Designing a minibinder against a DUF4468 protein

The target is a DUF4468 domain-containing protein from Bacteroidota.

Target sequence: MKTKFFLILFVFTIGILYGQKKEEYITPDLPIDETTKLVTYKDVVNEKGSPQELFDRAMEWVKTHYKNSAEIIVSADREKGVIELRPSVKIHNIMKDGTKVYKNVVYYNFKIECRQDRYRYTITNFNEKATAAAPIEIWFDKNHVRWQPHWYNYLNEIHENIQALIISLQDGMMPKPVVTDDW

Starting binder, the first parent: SKVSDEEFEELIQELLRAKNPEEIIERARIIFRAAKNPEELSEALYELNLKLPYEAGDIIGEVILEEMKKSQ

Co-folded model of the target and the binder:
């Protein structure tokens, strides 16, 4: 290994530590499942419809919400009313003036389960795209030797995106008005 | 003020053809400095992240973060 490569990594680490003292970071408040210890967004939503009607609304929402829907659908079982997805969300590094520069994608599991007049979403198992397993839960751990306060920005960006995703899903699951020709 | 869109695309292609870490580091710096704005830079970084091995992506990410800190 060439000394120049090692020095670049070393300087990078030191620079991050010095910047930490001048910045204020919002403490992340993402939901954690007590059993799995994973970031988990899970809830049951009341919404009129048969399991198949709800499934069809969910599938249409998936196809319109995600540009690459065919690539992210892991399974879709209309008879059981279950859709399983593996989407991703982008995260950014934030400059002092607030501008964002792409950092990476974070993959997550997203399951939609439809029953009579209700559905459940489960969004969990967030992992940064990396050479090795990179669960986002490490970004909470201030005791990690390489922890930096800007890691909280990644968590907060994910939280904002998932909250918006859930709102979008709920809107997509609402029944559409039927246009009738009154005669 | 920086470079043309065609010149910028060629810089991306040169990084995709990098053969060793030293080339990755140098070419990532060039891309950072040549980008017109954060949006163009982000689009380039996303494409590189999709097309390069994870190890190259890690190197690029560290270089870009270092360059961002220098520009502040």

Every structure and outcome here comes from computation, not from measurement.

1. Q: If tyrosine 54 to glutamate were the only difference from the parent, would binding remain the same? A: No, it is predicted to decrease sharply. Tyr54, in the binder's fourth helix, rests against the target's Lys129, Ala130 and Thr131. Despite the lysine, this patch probably prefers nonpolar cover to a carboxylate that is costly to strip of water.

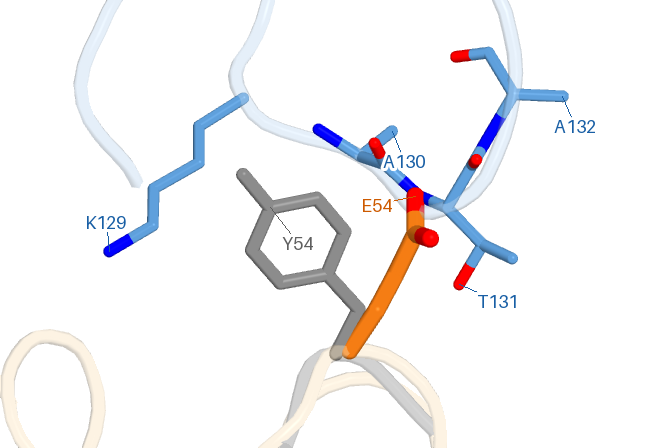
Tyrosine 54 (gray) to glutamate (orange), overlaid on the parent's pose, with target Lys129, Ala130 and Thr131 in blue. Dashes in these pictures mark polar contacts in a single prediction; the text follows the consensus of the predictions, so the two can differ.

2. Q: Any binding benefit from leucine 65 to proline? A: None; it is a predicted liability. Leu65 only grazes the target's Asn93 and His150, so there is little contact to lose. More likely, proline, which lacks a backbone amide hydrogen, disrupts the fourth helix.

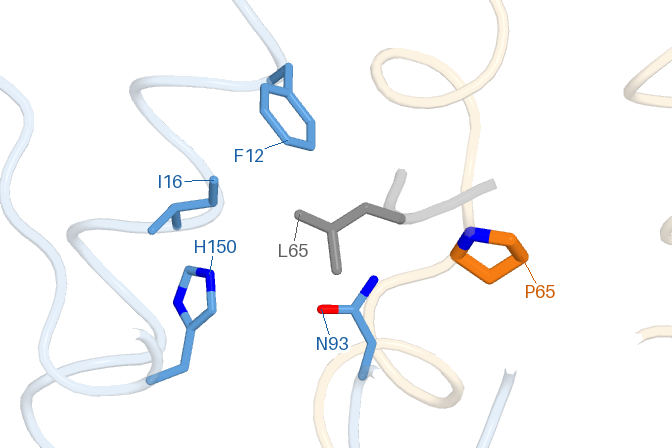
Leucine 65 to proline, overlaid on the parent's pose near target Asn93 and His150.

3. Q: How does serine 42 to aspartate rate as a swap? A: Harmful, most likely. From the third helix, Ser42 sits against the target's Tyr102 and hydrogen-bonds to its backbone. The variant cannot be placed reliably, perhaps because a larger, charged group fits poorly so near that backbone.

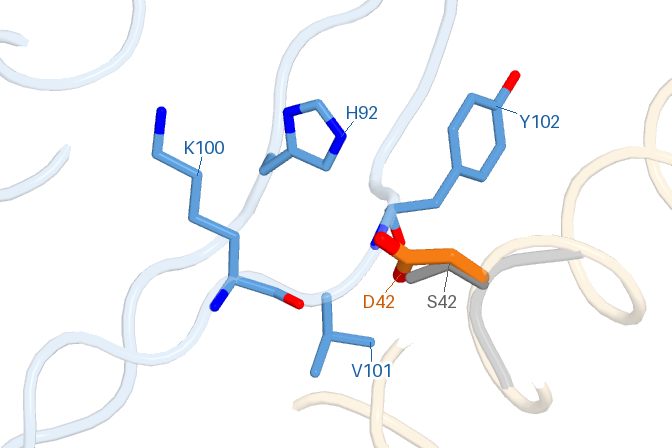
Serine 42 to aspartate, overlaid on the parent's pose near target Val101 and Tyr102.

4. Q: Could you tell me whether aspartate 58 to lysine improves affinity? A: No, predicted affinity drops steeply. Asp58, in the fourth helix, only brushes the target's Thr131 in this parent, a contact too light to explain so large a loss.

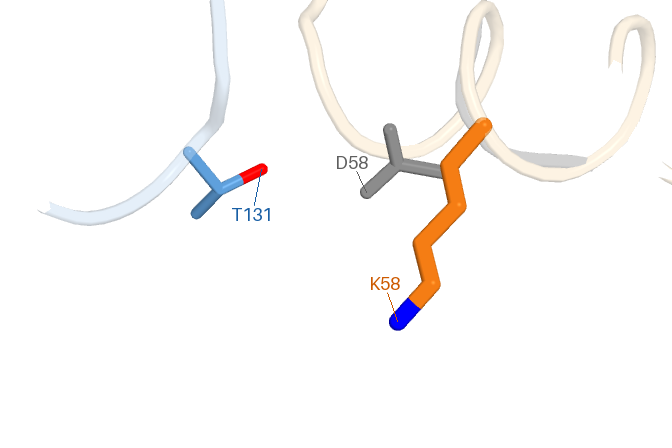
Aspartate 58 to lysine, overlaid on the parent's pose near target Thr131.

5. Q: Does methionine 68 to glutamine bring about stronger binding than the parent's? A: No, modelled binding weakens. Late in the fourth helix, Met68 nestles against the target's Asn93, Met95 and Val101. Glutamine has similar reach, but its polar amide presumably suits this largely greasy surface less well.

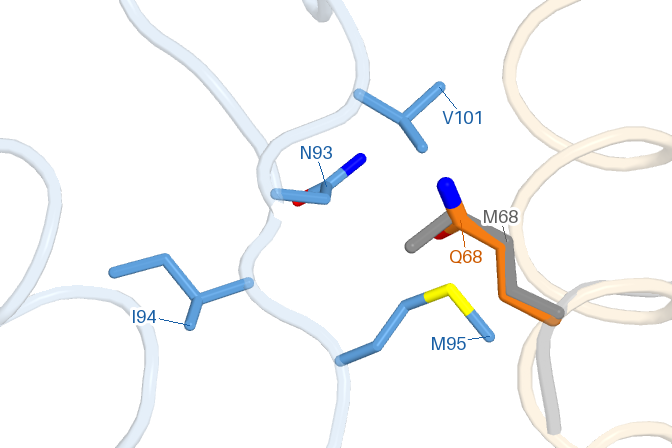
Methionine 68 to glutamine, overlaid on the parent's pose near target Asn93, Met95 and Val101.

6. Q: How does predicted affinity change with serine 42 to lysine? A: It falls a long way, and no convincing arrangement replaces serine's bond to the backbone of target Tyr102. Both charges have now fared badly here, suggesting a need for something small and neutral.

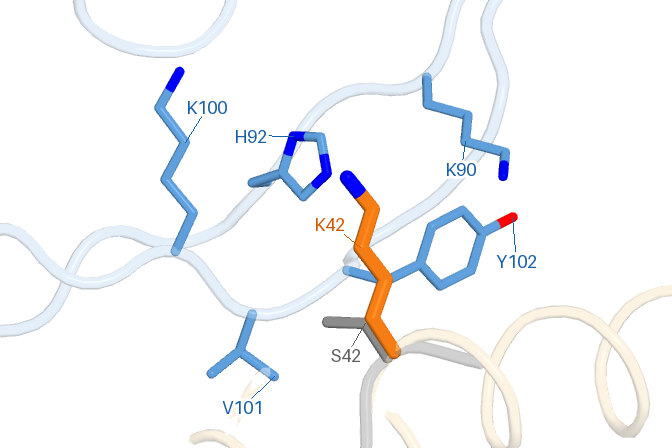
Serine 42 to lysine, overlaid on the parent's pose near target Lys90, His92 and Tyr102.

7. Q: If glutamate 55 to alanine were the only change, would binding stay the same? A: No, it is predicted to increase, and this variant becomes the parent. Either side chain at this fourth-helix position only skims the target's Thr131, so direct contact does not explain the gain. In the new model, however, the binder's nearby Asp58 hydrogen-bonds to Thr131, which may reflect better seating.

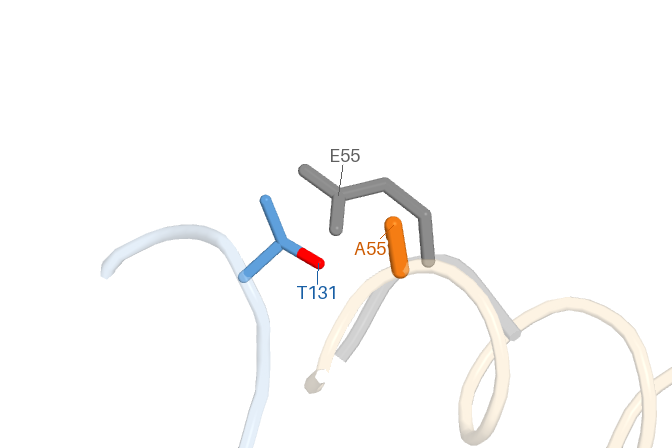
Glutamate 55 to alanine, beside target Thr131.

8. Q: Any benefit from aspartate 58 to asparagine? A: None; it is a severe predicted liability. Asp58 now bonds to both the backbone and side chain of target Thr131. Asparagine keeps the size but loses the charge and trades an acceptor oxygen for a donor group, which probably spoils that pairing.

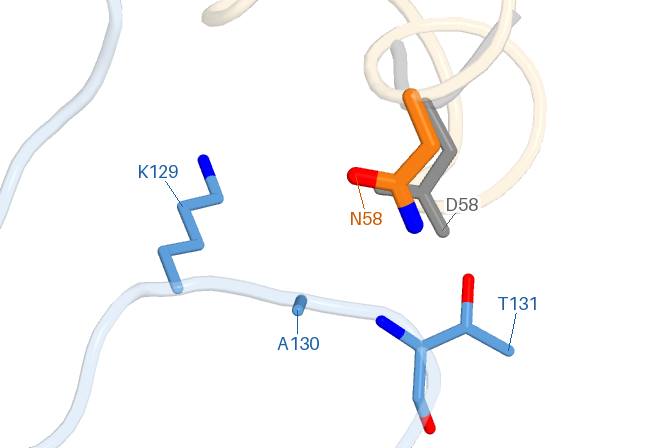
Aspartate 58 to asparagine, overlaid on the parent's pose near target Lys129, Ala130 and Thr131.

9. Q: How would you rate leucine 65 to aspartate? A: Harmful, by prediction. Leucine's glancing contacts with target Asn93 and His150 again explain little, and the variant's placement is uncertain. Aspartate, like proline, is a poor helix former, so leucine may mainly support the binder's own fold.

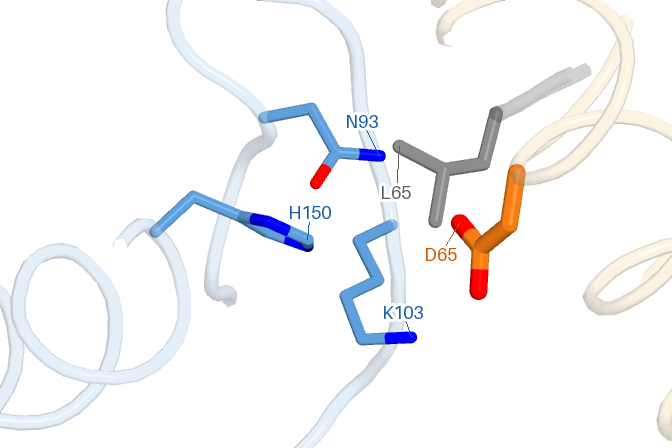
Leucine 65 to aspartate, with target Asn93, Lys103 and His150.

10. Q: Can anyone say whether leucine 45 to methionine improves affinity? A: No, computed affinity drops. Both residues lean on the target's Tyr102 from the third helix, and the binder's Leu65 even gains contact with target Asn93. The contacts leave the loss unexplained, though flexible methionine may cost more to hold still.

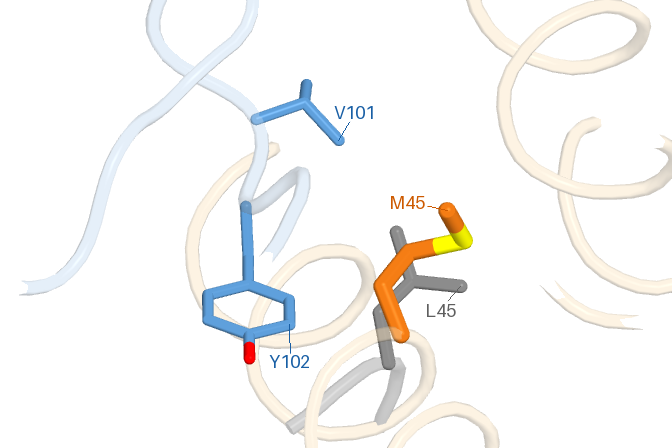
Leucine 45 to methionine, beside target Val101 and Tyr102.

11. Q: Does tyrosine 46 to aspartate bring about stronger binding? A: No, binding is expected to weaken. Tyr46, in the third helix, lies against the target's Lys90 and Tyr102, whereas the variant finds no dependable fit. Aspartate could attract the lysine, but in this parent that apparently does not repay the loss of the ring.

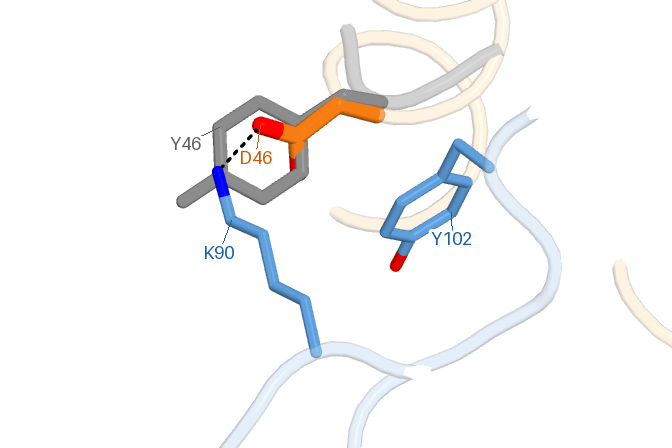
Tyrosine 46 to aspartate, with target Lys90 and Tyr102.

12. Q: What happens to predicted affinity with lysine 69 to leucine? A: It holds about steady, and the parent is kept. Lys69, in the fourth helix, hydrogen-bonds to the target's Gln148, while leucine makes only faint contact with target Ile16. That bond seems dispensable, perhaps because water can replace it.

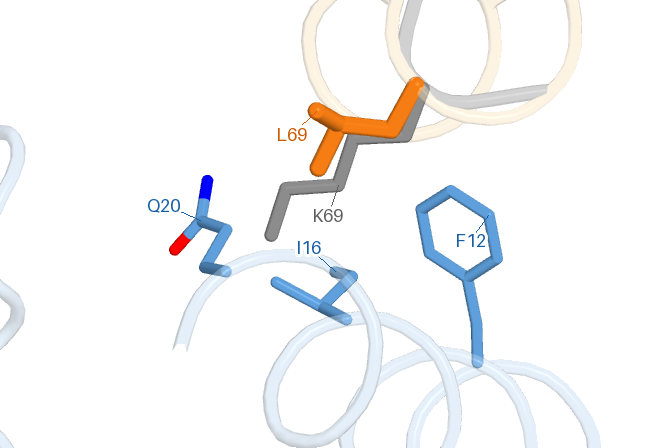
Lysine 69 to leucine, with the parent overlaid on the variant's pose near target Phe12, Ile16 and Gln20.

13. Q: With aspartate 58 to alanine as the sole difference, would binding remain the same? A: No, it is predicted to decrease greatly. A methyl group cannot make aspartate's hydrogen bonds to target Thr131. With lysine and asparagine also losing heavily, the carboxylate itself appears to matter.

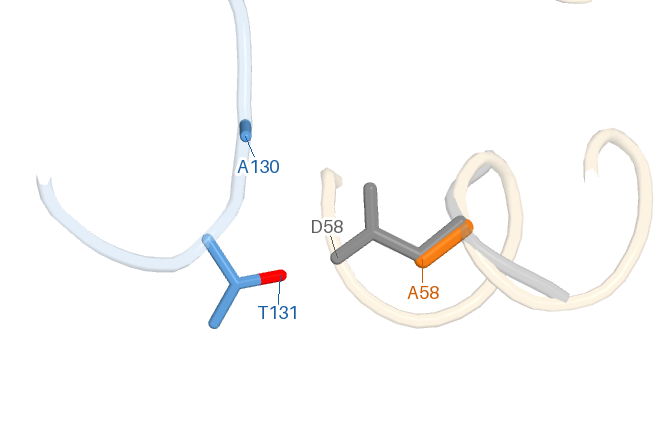
Aspartate 58 to alanine, overlaid on the parent's pose near target Ala130 and Thr131.

14. Q: Any binding benefit from tyrosine 54 to valine? A: Yes, a large predicted benefit, and Val54 joins Ala55 in the parent. Valine touches the same target residues as tyrosine, Lys129, Ala130 and Thr131, so no new partner explains the gain. A compact nonpolar group may fit this loop more snugly, which would also agree with glutamate's poor showing.

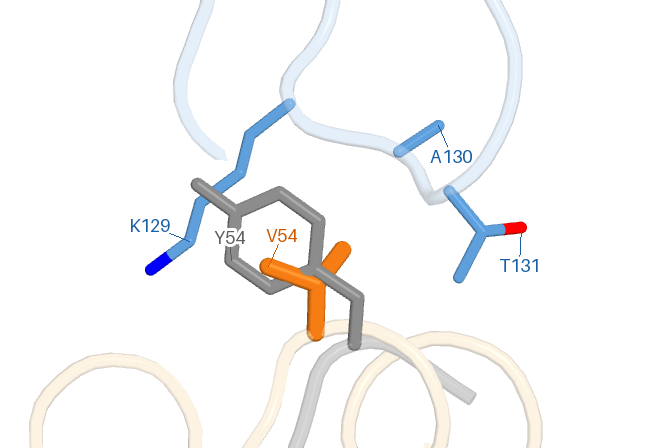
Tyrosine 54 to valine, beside target Lys129, Ala130 and Thr131.

15. Q: How does tyrosine 46 to aspartate rate in this new parent? A: Neutral, most likely, so it is not kept. Asp46 still touches target Tyr102 and forms a salt bridge with target Lys90, plausibly offsetting the lost ring. The same swap is harmful before Val54 arrives, so its predicted effect depends on the rest of the binder.

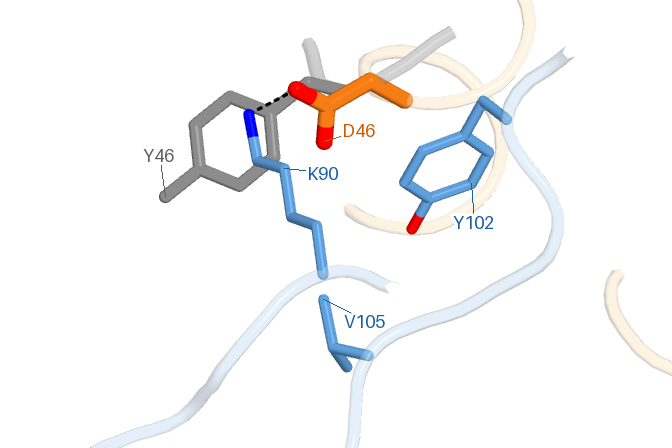
Tyrosine 46 to aspartate, with target Lys90, Tyr102 and Val105.

16. Q: Does tyrosine 46 to glutamate bring about stronger binding than the parent's? A: Yes, stronger binding is predicted, and the swap is kept. Glu46 retains tyrosine's packing against target Lys90 and Tyr102 while adding a salt bridge to Lys90. Being a carbon longer than aspartate probably lets it do both. The binder's Ser42 also shifts its packing from target Tyr102 to Val101, keeping its backbone bond.

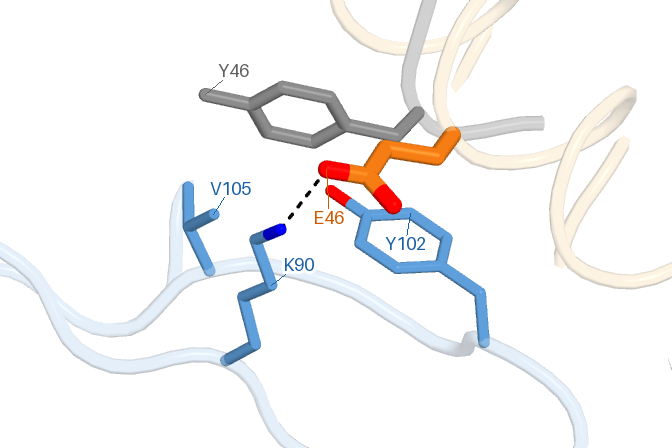
Tyrosine 46 to glutamate, with target Lys90, Tyr102 and Val105.

The best design carries glutamate 55 to alanine, tyrosine 54 to valine and tyrosine 46 to glutamate. Its interface is modelled with confidence, and its predicted binding is far better than at the start.

Final sequence: SKVSDEEFEELIQELLRAKNPEEIIERARIIFRAAKNPEELSEALEELNLKLPVAAGDIIGEVILEEMKKSQ

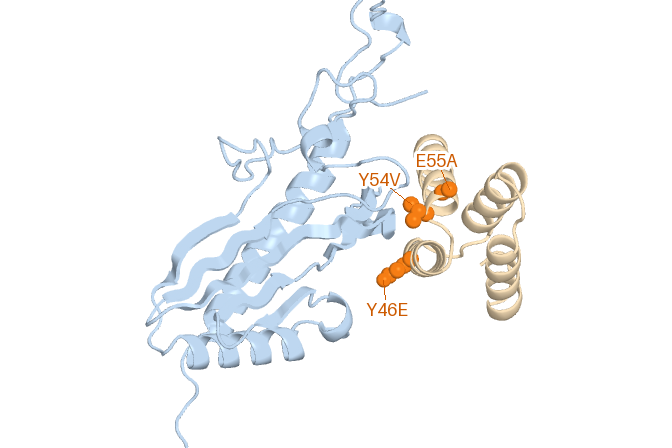
The final complex, with the target pale blue, the binder pale orange and the swapped side chains as orange spheres.

What does this target want from a binder? Against its loop from Lys129 to Thr131, the predictions favor compact, nonpolar valine at binder position 54, alanine over glutamate at 55, and a hydrogen-bonding aspartate at 58. Along its strands, they favor small serine at 42 and leucine at 45 beside target Tyr102, glutamate at 46 to reach target Lys90, and methionine at 68 against target Met95 and Val101. The binder's Asn49, never swapped, links the two regions through hydrogen bonds to target Tyr102, Asn104 and Lys129.

The predictions disfavor charge at binder position 42, methionine at 45, glutamate at 54, loss of the carboxylate at 58, poor helix formers at 65 and a polar amide at 68.